# Shaping a Helical Minibinder to a Horseshoe Crab Protein

A phenylalanine on a loop, flanked by a lysine and an arginine, is the landmark of this site on the glutathione S-transferase 4-like protein of Limulus polyphemus. Nearby helices add leucines, cysteines and glutamates, and a 90-residue minibinder lays two helices across this surface. All structures here are models, and every effect on binding comes from calculation rather than experiment.

Target sequence: MPYKIIDYDFTTEADLARLILDYKGIEYESVRLSKENAAEAEATAPFGKLPILEEDGEVTVGGPALPSYLAMKHDFAGSDIKQKGKCATIIVGLREMFVKFRQEDMMKLTQEEKVCLFCLIIK

Starting binder sequence: GLSPMGYRAKRRQLRRQHKSRMRYIKKLIRRAERQMADAQKGIREGKDVAENKQTKREARIAFKTLKRLLRLNDEGYKKDLREVDEEFAQ

Computed backbone of the complex, before any changes:
């Protein structure tokens, strides 16, 4: 299992990273921790906060960089710097969509509905 | 409770947020409509038919989801206003 995404159980901060992996058909483990149970994971995080990504047992990326890292790694961007810049722009746009909606409403959507909204933006 | 000034300010903020969200959702609905139309054109013309069928299906689901989000956003706005009104009345 190459990826483990660890986030709090009271936030949706890692949703975009999970959607990117789901869109690419990449397996991952999703761990959601209560604040009371997060201390050990927070100690491994670069700035003491979740979400984080573990690759083969090592923390590699955390926070808002998570969706951009995964998008760039899994051929969402091209290999050159201009294409990587376009990828980052798209990721910012997707994040803006997610924060624009009421979180309560987003939580009522199925995974398929979220994936289709994701596809609407990237295509 | 809220002061009368704080109460009015909070209602104005909620109204501005609501209008902004409604405009954004409507923009995305137009995007979904364009994607469905473009995909249908490709299907009719025999261009990338499998890809266009998948895109049309995805855009249709996004369209329906966005229509539901319009309704939910409106309901959420009304709920938020009721909560502010109740807080002021205390």
């Amino acid at each position: 299992m190459p990826y483990k995404i660890i986030d709090y159980d009271f936030t949706t901060e890692a949703d975009l990273a999970r959607l990117i992996l789901d869109y690419k058909g990449i397996e991952y483990e999703s761990v959601r921790l209560s604040k009371e149970n997060a201390a050990e994971a927070e100690a491994t995080a670069p700035f003491g906060k979740l979400p984080i990504l573990e690759e083969d047992g090592e923390v590699t990326v955390g926070g808002p960089a998570l969706p951009s890292y995964l998008a760039m790694k899994h051929d969402f961007a091209g290999s050159d710097i201009k294409q990587k810049g376009k990828c980052a722009t798209i990721i910012v746009g997707l994040r803006e969509m997610f924060v624009k909606f009421r979180q309560e409403d987003m939580m009522k959507l199925t995974q398929e509905e979220k994936v289709c909204l994701f596809c609407l933006i990237i295509k | 409770g809220l002061s009368p000034m704080g109460y009015r300010a909070k209602r104005r903020q909620l109204r501005r947020q609501h209008k902004s969200r409604m405009r954004y959702i409507k923009k995305l609905i137009r995007r979904a409509e364009r994607q469905m139309a473009d995909a249908q054109k490709g299907i009719r013309e025999g261009k990338d038919v499998a890809e266009n069928k998948q895109t049309k299906r995805e855009a249709r689901i996004a369209f329906k989801t966005l229509k539901r989000l319009l309704r939910l956003n409106d309901e959420g706005y009304k709920k938020d206003l009721r909560e502010v009104d109740e807080e002021f009345a205390q």

Each trial mutates the template, meaning the best design so far, and is compared with it. Mutations are always in the binder.

## The first helix and its neighbors

Trial 1 combines Arg31→Tyr in the first helix with Leu66→Tyr in the second, and predicted affinity is lower. Arg31 donates hydrogen bonds to the backbone of target Leu120 and Ile121, whereas tyrosine only rests against Leu120. Tyr66 meets target Leu117 much as leucine does. The lost hydrogen bonds are a plausible cause, though the pair cannot be separated.

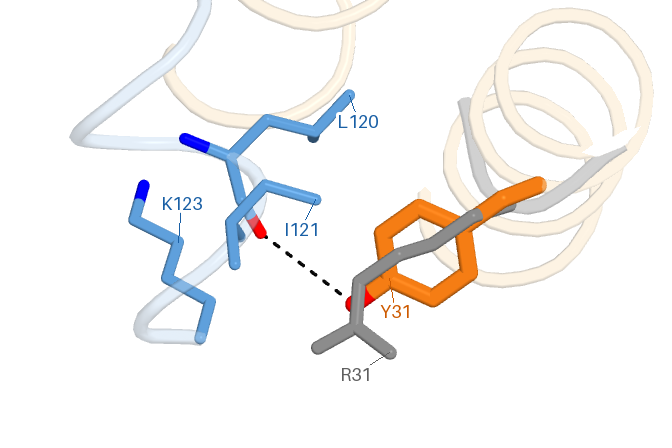
Arg31→Tyr beside target Leu120, Ile121 and Lys123, with the old side chain gray, the new one orange and target residues blue. Dashes in these pictures mark polar contacts in a single prediction; the text follows the consensus of the predictions, so the two can differ.

In trial 2, Tyr24→Leu gives a higher predicted affinity. Both side chains lie against target Met97, Lys100 and Phe101. Nearby, binder Arg21 gains contact with Phe101, while it and Ser20 lose hydrogen bonds to Lys100. The smaller leucine may fit more comfortably, but the contacts offer no clear explanation. Leu24 joins the template.

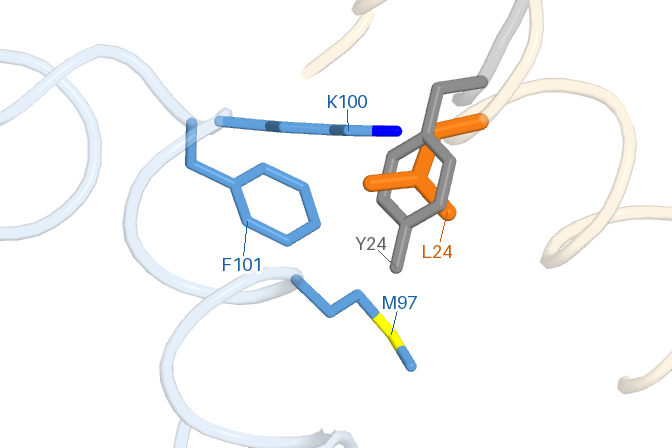
Tyr24→Leu with target Met97, Lys100 and Phe101.

Trial 3 pairs Leu28→Phe with Asn73→Gly in the second helix, and predicted affinity is higher. Leu28 reaches only target Ile121, whereas the ring also spans Glu96, Met97 and Phe101, apparently filling a largely nonpolar space. Position 73 keeps its backbone hydrogen bond to target Asp105, which needs no side chain. Both mutations are carried forward.

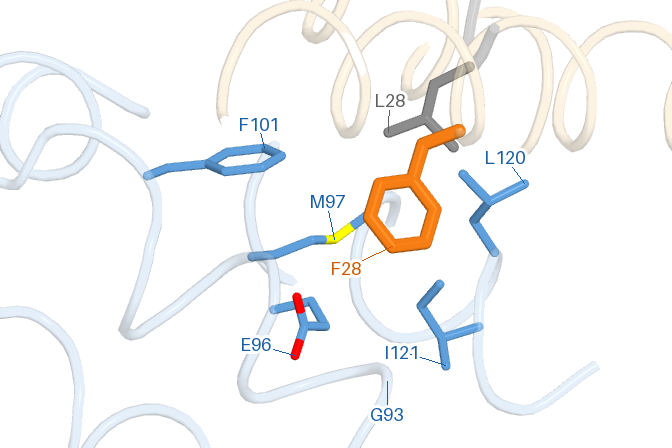
Leu28→Phe among target Glu96, Met97, Phe101 and Ile121.

## Around the phenylalanine loop

With Arg68→Gln and Leu69→Tyr in the second helix, trial 4 has a much lower predicted affinity. Neutral glutamine gives up the salt bridge from Arg68 to target Glu113. Tyr69 keeps leucine's partners, target Phe101, Asp105, Met106 and Leu109, so its extra bulk finds no new ones. Lost charge pairing, crowding or both could be responsible.

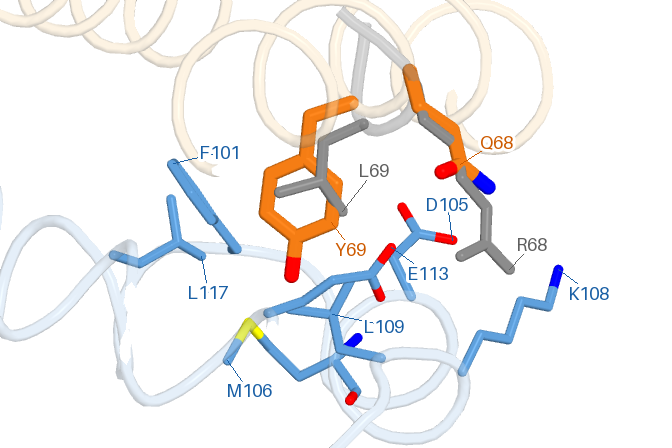
Leu69→Tyr and Arg68→Gln near target Phe101, Asp105, Leu109 and Glu113.

Trial 5 introduces Arg21→Met and Leu66→Asn, and predicted affinity is far lower. Methionine lies against target Phe101 and Arg102 and removes a close approach of positive charges, but it cannot make arginine's hydrogen bond to the Lys100 backbone. Polar Asn66 largely withdraws from target Phe101 and Leu117, which leucine covers. Any electrostatic relief seems outweighed by these losses.

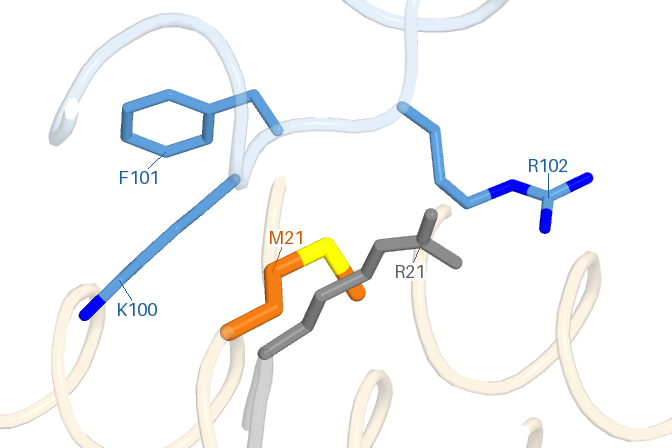
Arg21→Met beside target Lys100, Phe101 and Arg102.

Phe28→Ile and Gly76→Glu make up trial 6, where predicted affinity is again much lower. Isoleucine retains target Phe101 but loses Glu96, Met97 and Ile121. Glycine scarcely reaches the target, while Glu76 forms salt bridges with its Arg102 and Lys108, at the price of approaching the negative Asp105. New ion pairs, often worth little when exposed to water, do not rescue this design.

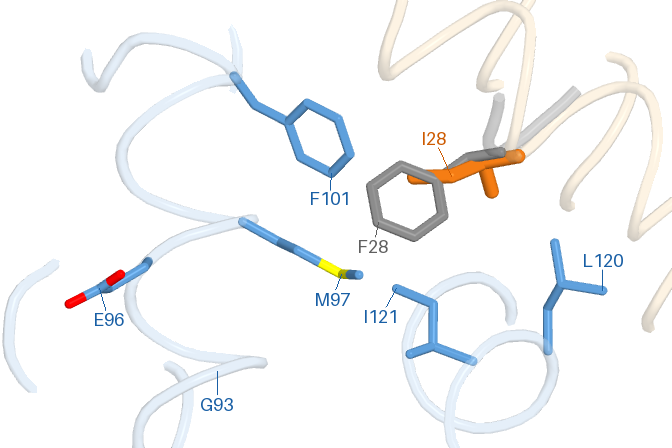
Phe28→Ile near target Glu96, Met97, Phe101 and Ile121.

## The surface around Leu120

Trial 7 tests Gln35→Tyr alone, and predicted affinity is far lower. The glutamine, in the first helix, touches target Leu120 and hydrogen-bonds to its backbone. Tyrosine contacts Leu120 and Lys123 but drops that bond, and binder Phe28 loses Glu96 and Phe101. The ring probably costs both a polar anchor and a good fit farther along the helix.

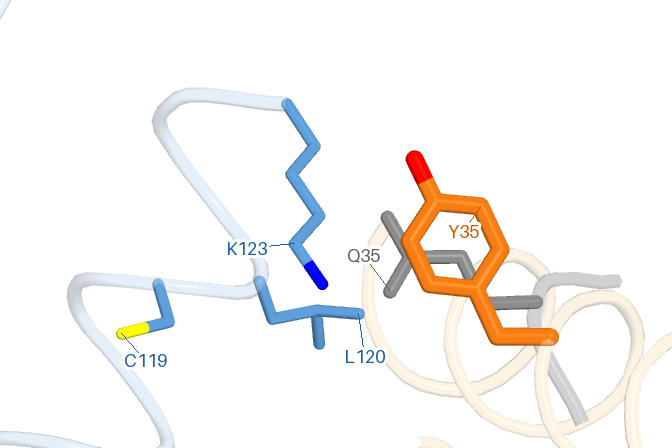
Gln35→Tyr beside target Cys119, Leu120 and Lys123.

Trial 8 enlarges a residue on each helix, with Ala32→Leu and Ala62→Phe, and predicted affinity is much lower. Both alanines touch target Leu120. Leu32 adds no partner, while Phe62 trades target Cys116 for Leu117, and binder Phe28 again loses Glu96 and Phe101. Where a methyl group already reaches the target, more bulk may wedge the surfaces apart.

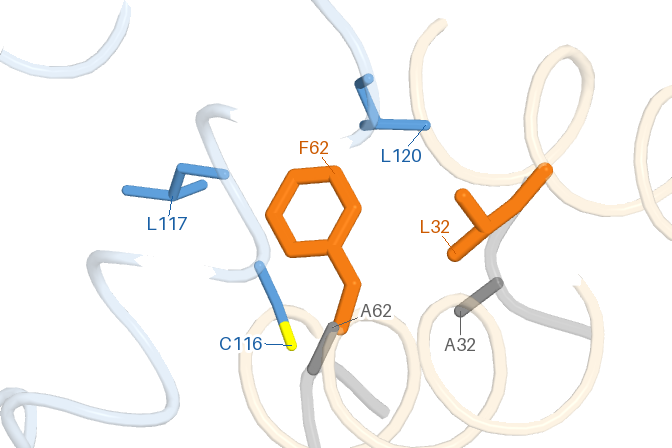
Ala62→Phe and Ala32→Leu against target Cys116, Leu117 and Leu120.

For Phe28→Lys with Ala62→Tyr, in trial 9, predicted affinity is also far lower. Lysine only grazes target Met97, abandoning the surface that the ring covers. Tyr62 makes the same trade of Cys116 for Leu117 as Phe62, and binder Arg31 loses its backbone hydrogen bonds to Leu120 and Ile121. A charge in a nonpolar space and a ring in a tight one are both plausible liabilities.

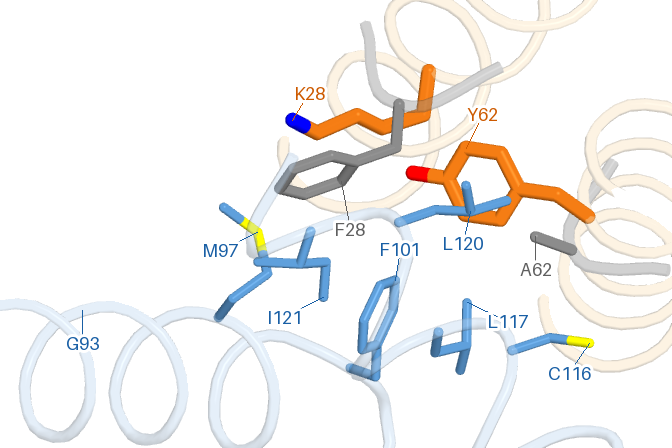
Phe28→Lys and Ala62→Tyr near target Met97, Phe101, Cys116 and Leu120.

## The polar rim and the nonpolar center

Trial 10 makes Leu72→Asn and Gly73→Asn, and predicted affinity is higher. Leu72 lies against target Asp105, whereas Asn72 only brushes that residue and Arg102. Asn73, the starting residue restored, contacts Arg102 in place of glycine's backbone bond to Asp105. Polar side chains may suit this charged rim, although the contacts do not clearly explain the gain. Both enter the template.

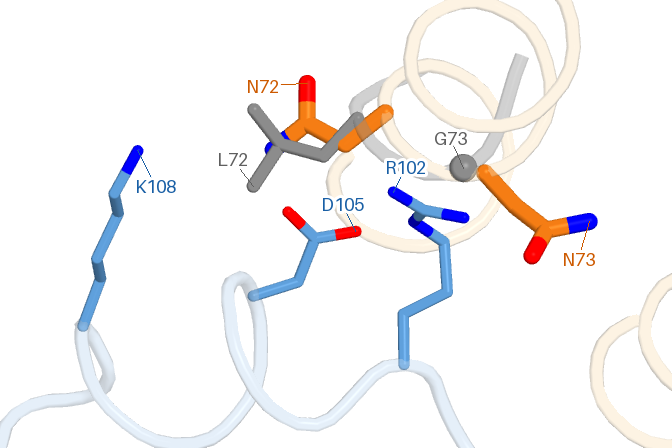
Leu72→Asn and Gly73→Asn near target Arg102, Asp105 and Lys108.

The single reversal Phe28→Leu, in trial 11, leaves predicted affinity much lower. Leucine makes only glancing contact with target Phe101, Leu120 and Ile121, and loses Glu96 and Met97. This isolates the value of Phe28: being hydrophobic is apparently not enough without the ring's breadth. It also suggests that the ring contributes to the gain in trial 3.

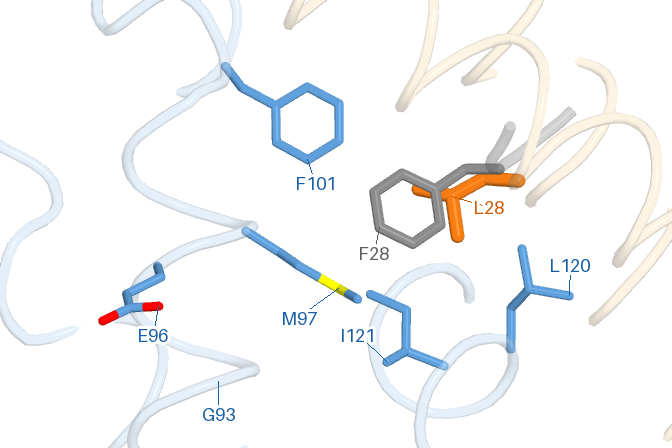
Phe28→Leu among target Glu96, Met97, Phe101 and Ile121.

Trial 12 joins Ile61→Leu to Leu66→Ala, and predicted affinity is far lower. Either side chain at 61 meets target Glu112 and Cys116, but Ala66 loses Phe101 and hardly reaches Leu117. A gap at 66 is the likelier cause, consistent with trial 5, though neither trial changes that position alone.

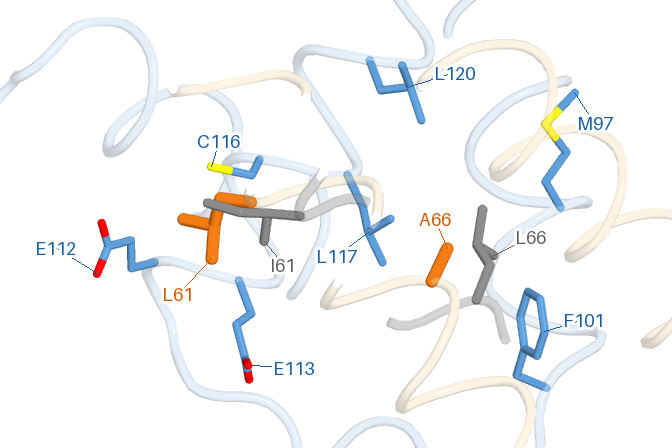
Ile61→Leu and Leu66→Ala near target Phe101, Glu112, Cys116 and Leu117.

Predicted affinity is lower with Ile25→Leu and Ala32→Gly in trial 13. Leu25 preserves isoleucine's contact with target Phe101, although binder Leu66 and Leu69 lose theirs. Gly32 lacks the methyl group that meets target Leu120, and glycine also tends to destabilize helices.

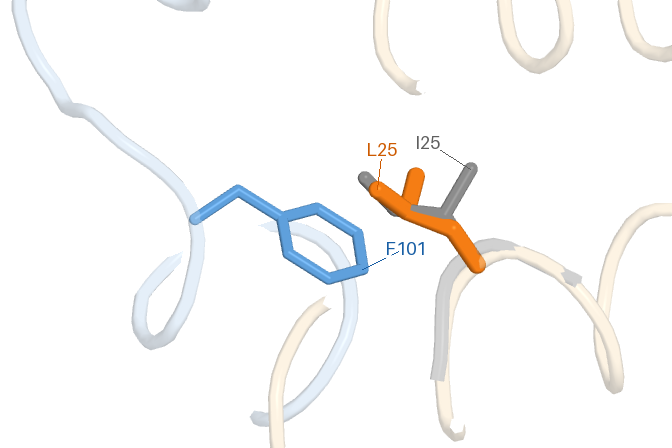
Ile25→Leu beside target Phe101.

## Charges along the second helix

Trial 14 installs Leu69→Glu and Gly76→Arg, for a much lower predicted affinity. Glu69 keeps leucine's neighbors, but sets a negative charge against target Phe101 and close to Asp105. Arg76, unlike glycine, forms salt bridges with target Glu104 and Asp105, yet approaches the positive Lys108. The partly buried carboxylate may be costly, and either charge at 76 meets a like charge.

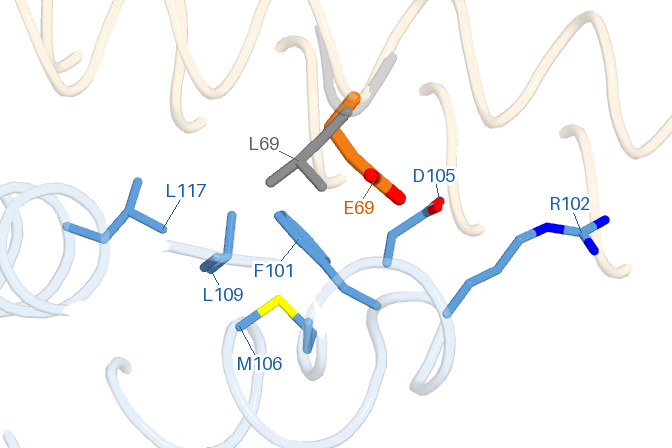
Leu69→Glu near target Phe101, Asp105 and Met106.

In trial 15, Ile61→Leu with Arg68→Leu gives a lower predicted affinity. Leu61 keeps target Glu112 and Cys116 and adds Glu113, but Leu68 makes no lasting contact, forfeiting the salt bridge to Glu113. Binder Arg57 also loses its bridge to Glu112. Together with trial 4, this points to Arg68 as useful, without isolating it.

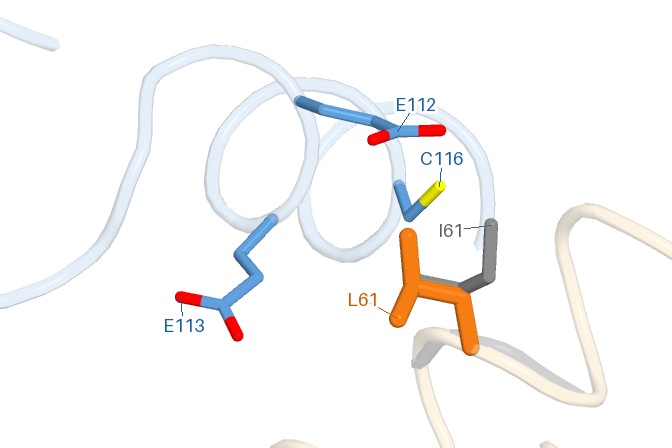
Ile61→Leu beside target Glu112, Glu113 and Cys116.

Trial 16 combines Ile25→Leu with Arg57→His, and predicted affinity is essentially unchanged, so the template stays. Leu25 still meets target Phe101, while the shorter histidine gives up arginine's salt bridge to Glu112. Unless the effects cancel, that bridge matters little and Leu25 is tolerated, making Gly32 the likelier problem in trial 13.

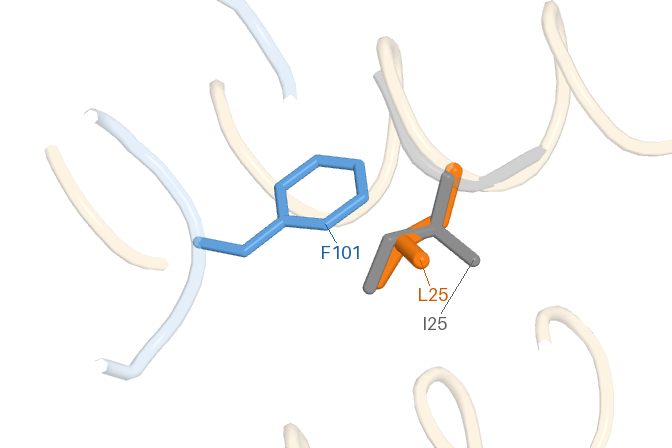
Ile25→Leu next to target Phe101.

## What the target asks of a binder

The best design comes from trial 10. It differs from the start by Tyr24→Leu, Leu28→Phe and Leu72→Asn, and has a much higher predicted affinity and a confidently modelled interface.

Final binder sequence: GLSPMGYRAKRRQLRRQHKSRMRLIKKFIRRAERQMADAQKGIREGKDVAENKQTKREARIAFKTLKRLLRNNDEGYKKDLREVDEEFAQ

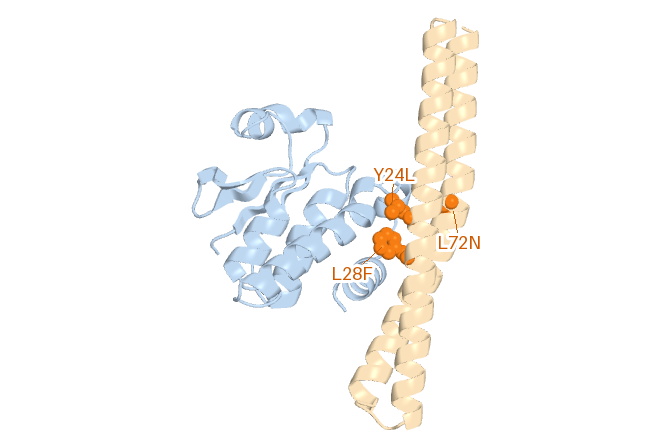
The final complex, with the target pale blue, the binder pale orange and side chains that differ from the start as orange spheres.

The predictions favor a closely fitted nonpolar center. Binder Phe28 spans target Met97, Phe101 and Ile121, with Ile25, Leu66 and Leu69 also gathered around Phe101, and leucine is preferred to tyrosine at 24. Alanines at 32 and 62 appear to be the right size for target Leu120.

Around that center, the models favor hydrogen-bond donors for the target's backbone: binder Gln35 and Arg31 at Leu120 and Ile121, and Arg21 at Lys100. They also favor a positive residue at 68 for target Glu113, and asparagines at 72 and 73 on the charged rim. Support is most direct for positions 24, 28 and 35, which are tested singly.

The changes to avoid, as predicted, are a smaller or charged side chain at 28, a short or polar one at 66, an acid at 69, glycine at 32, and rings at 35 or 62. Extra salt bridges at the rim do not appear to repay a disturbed center.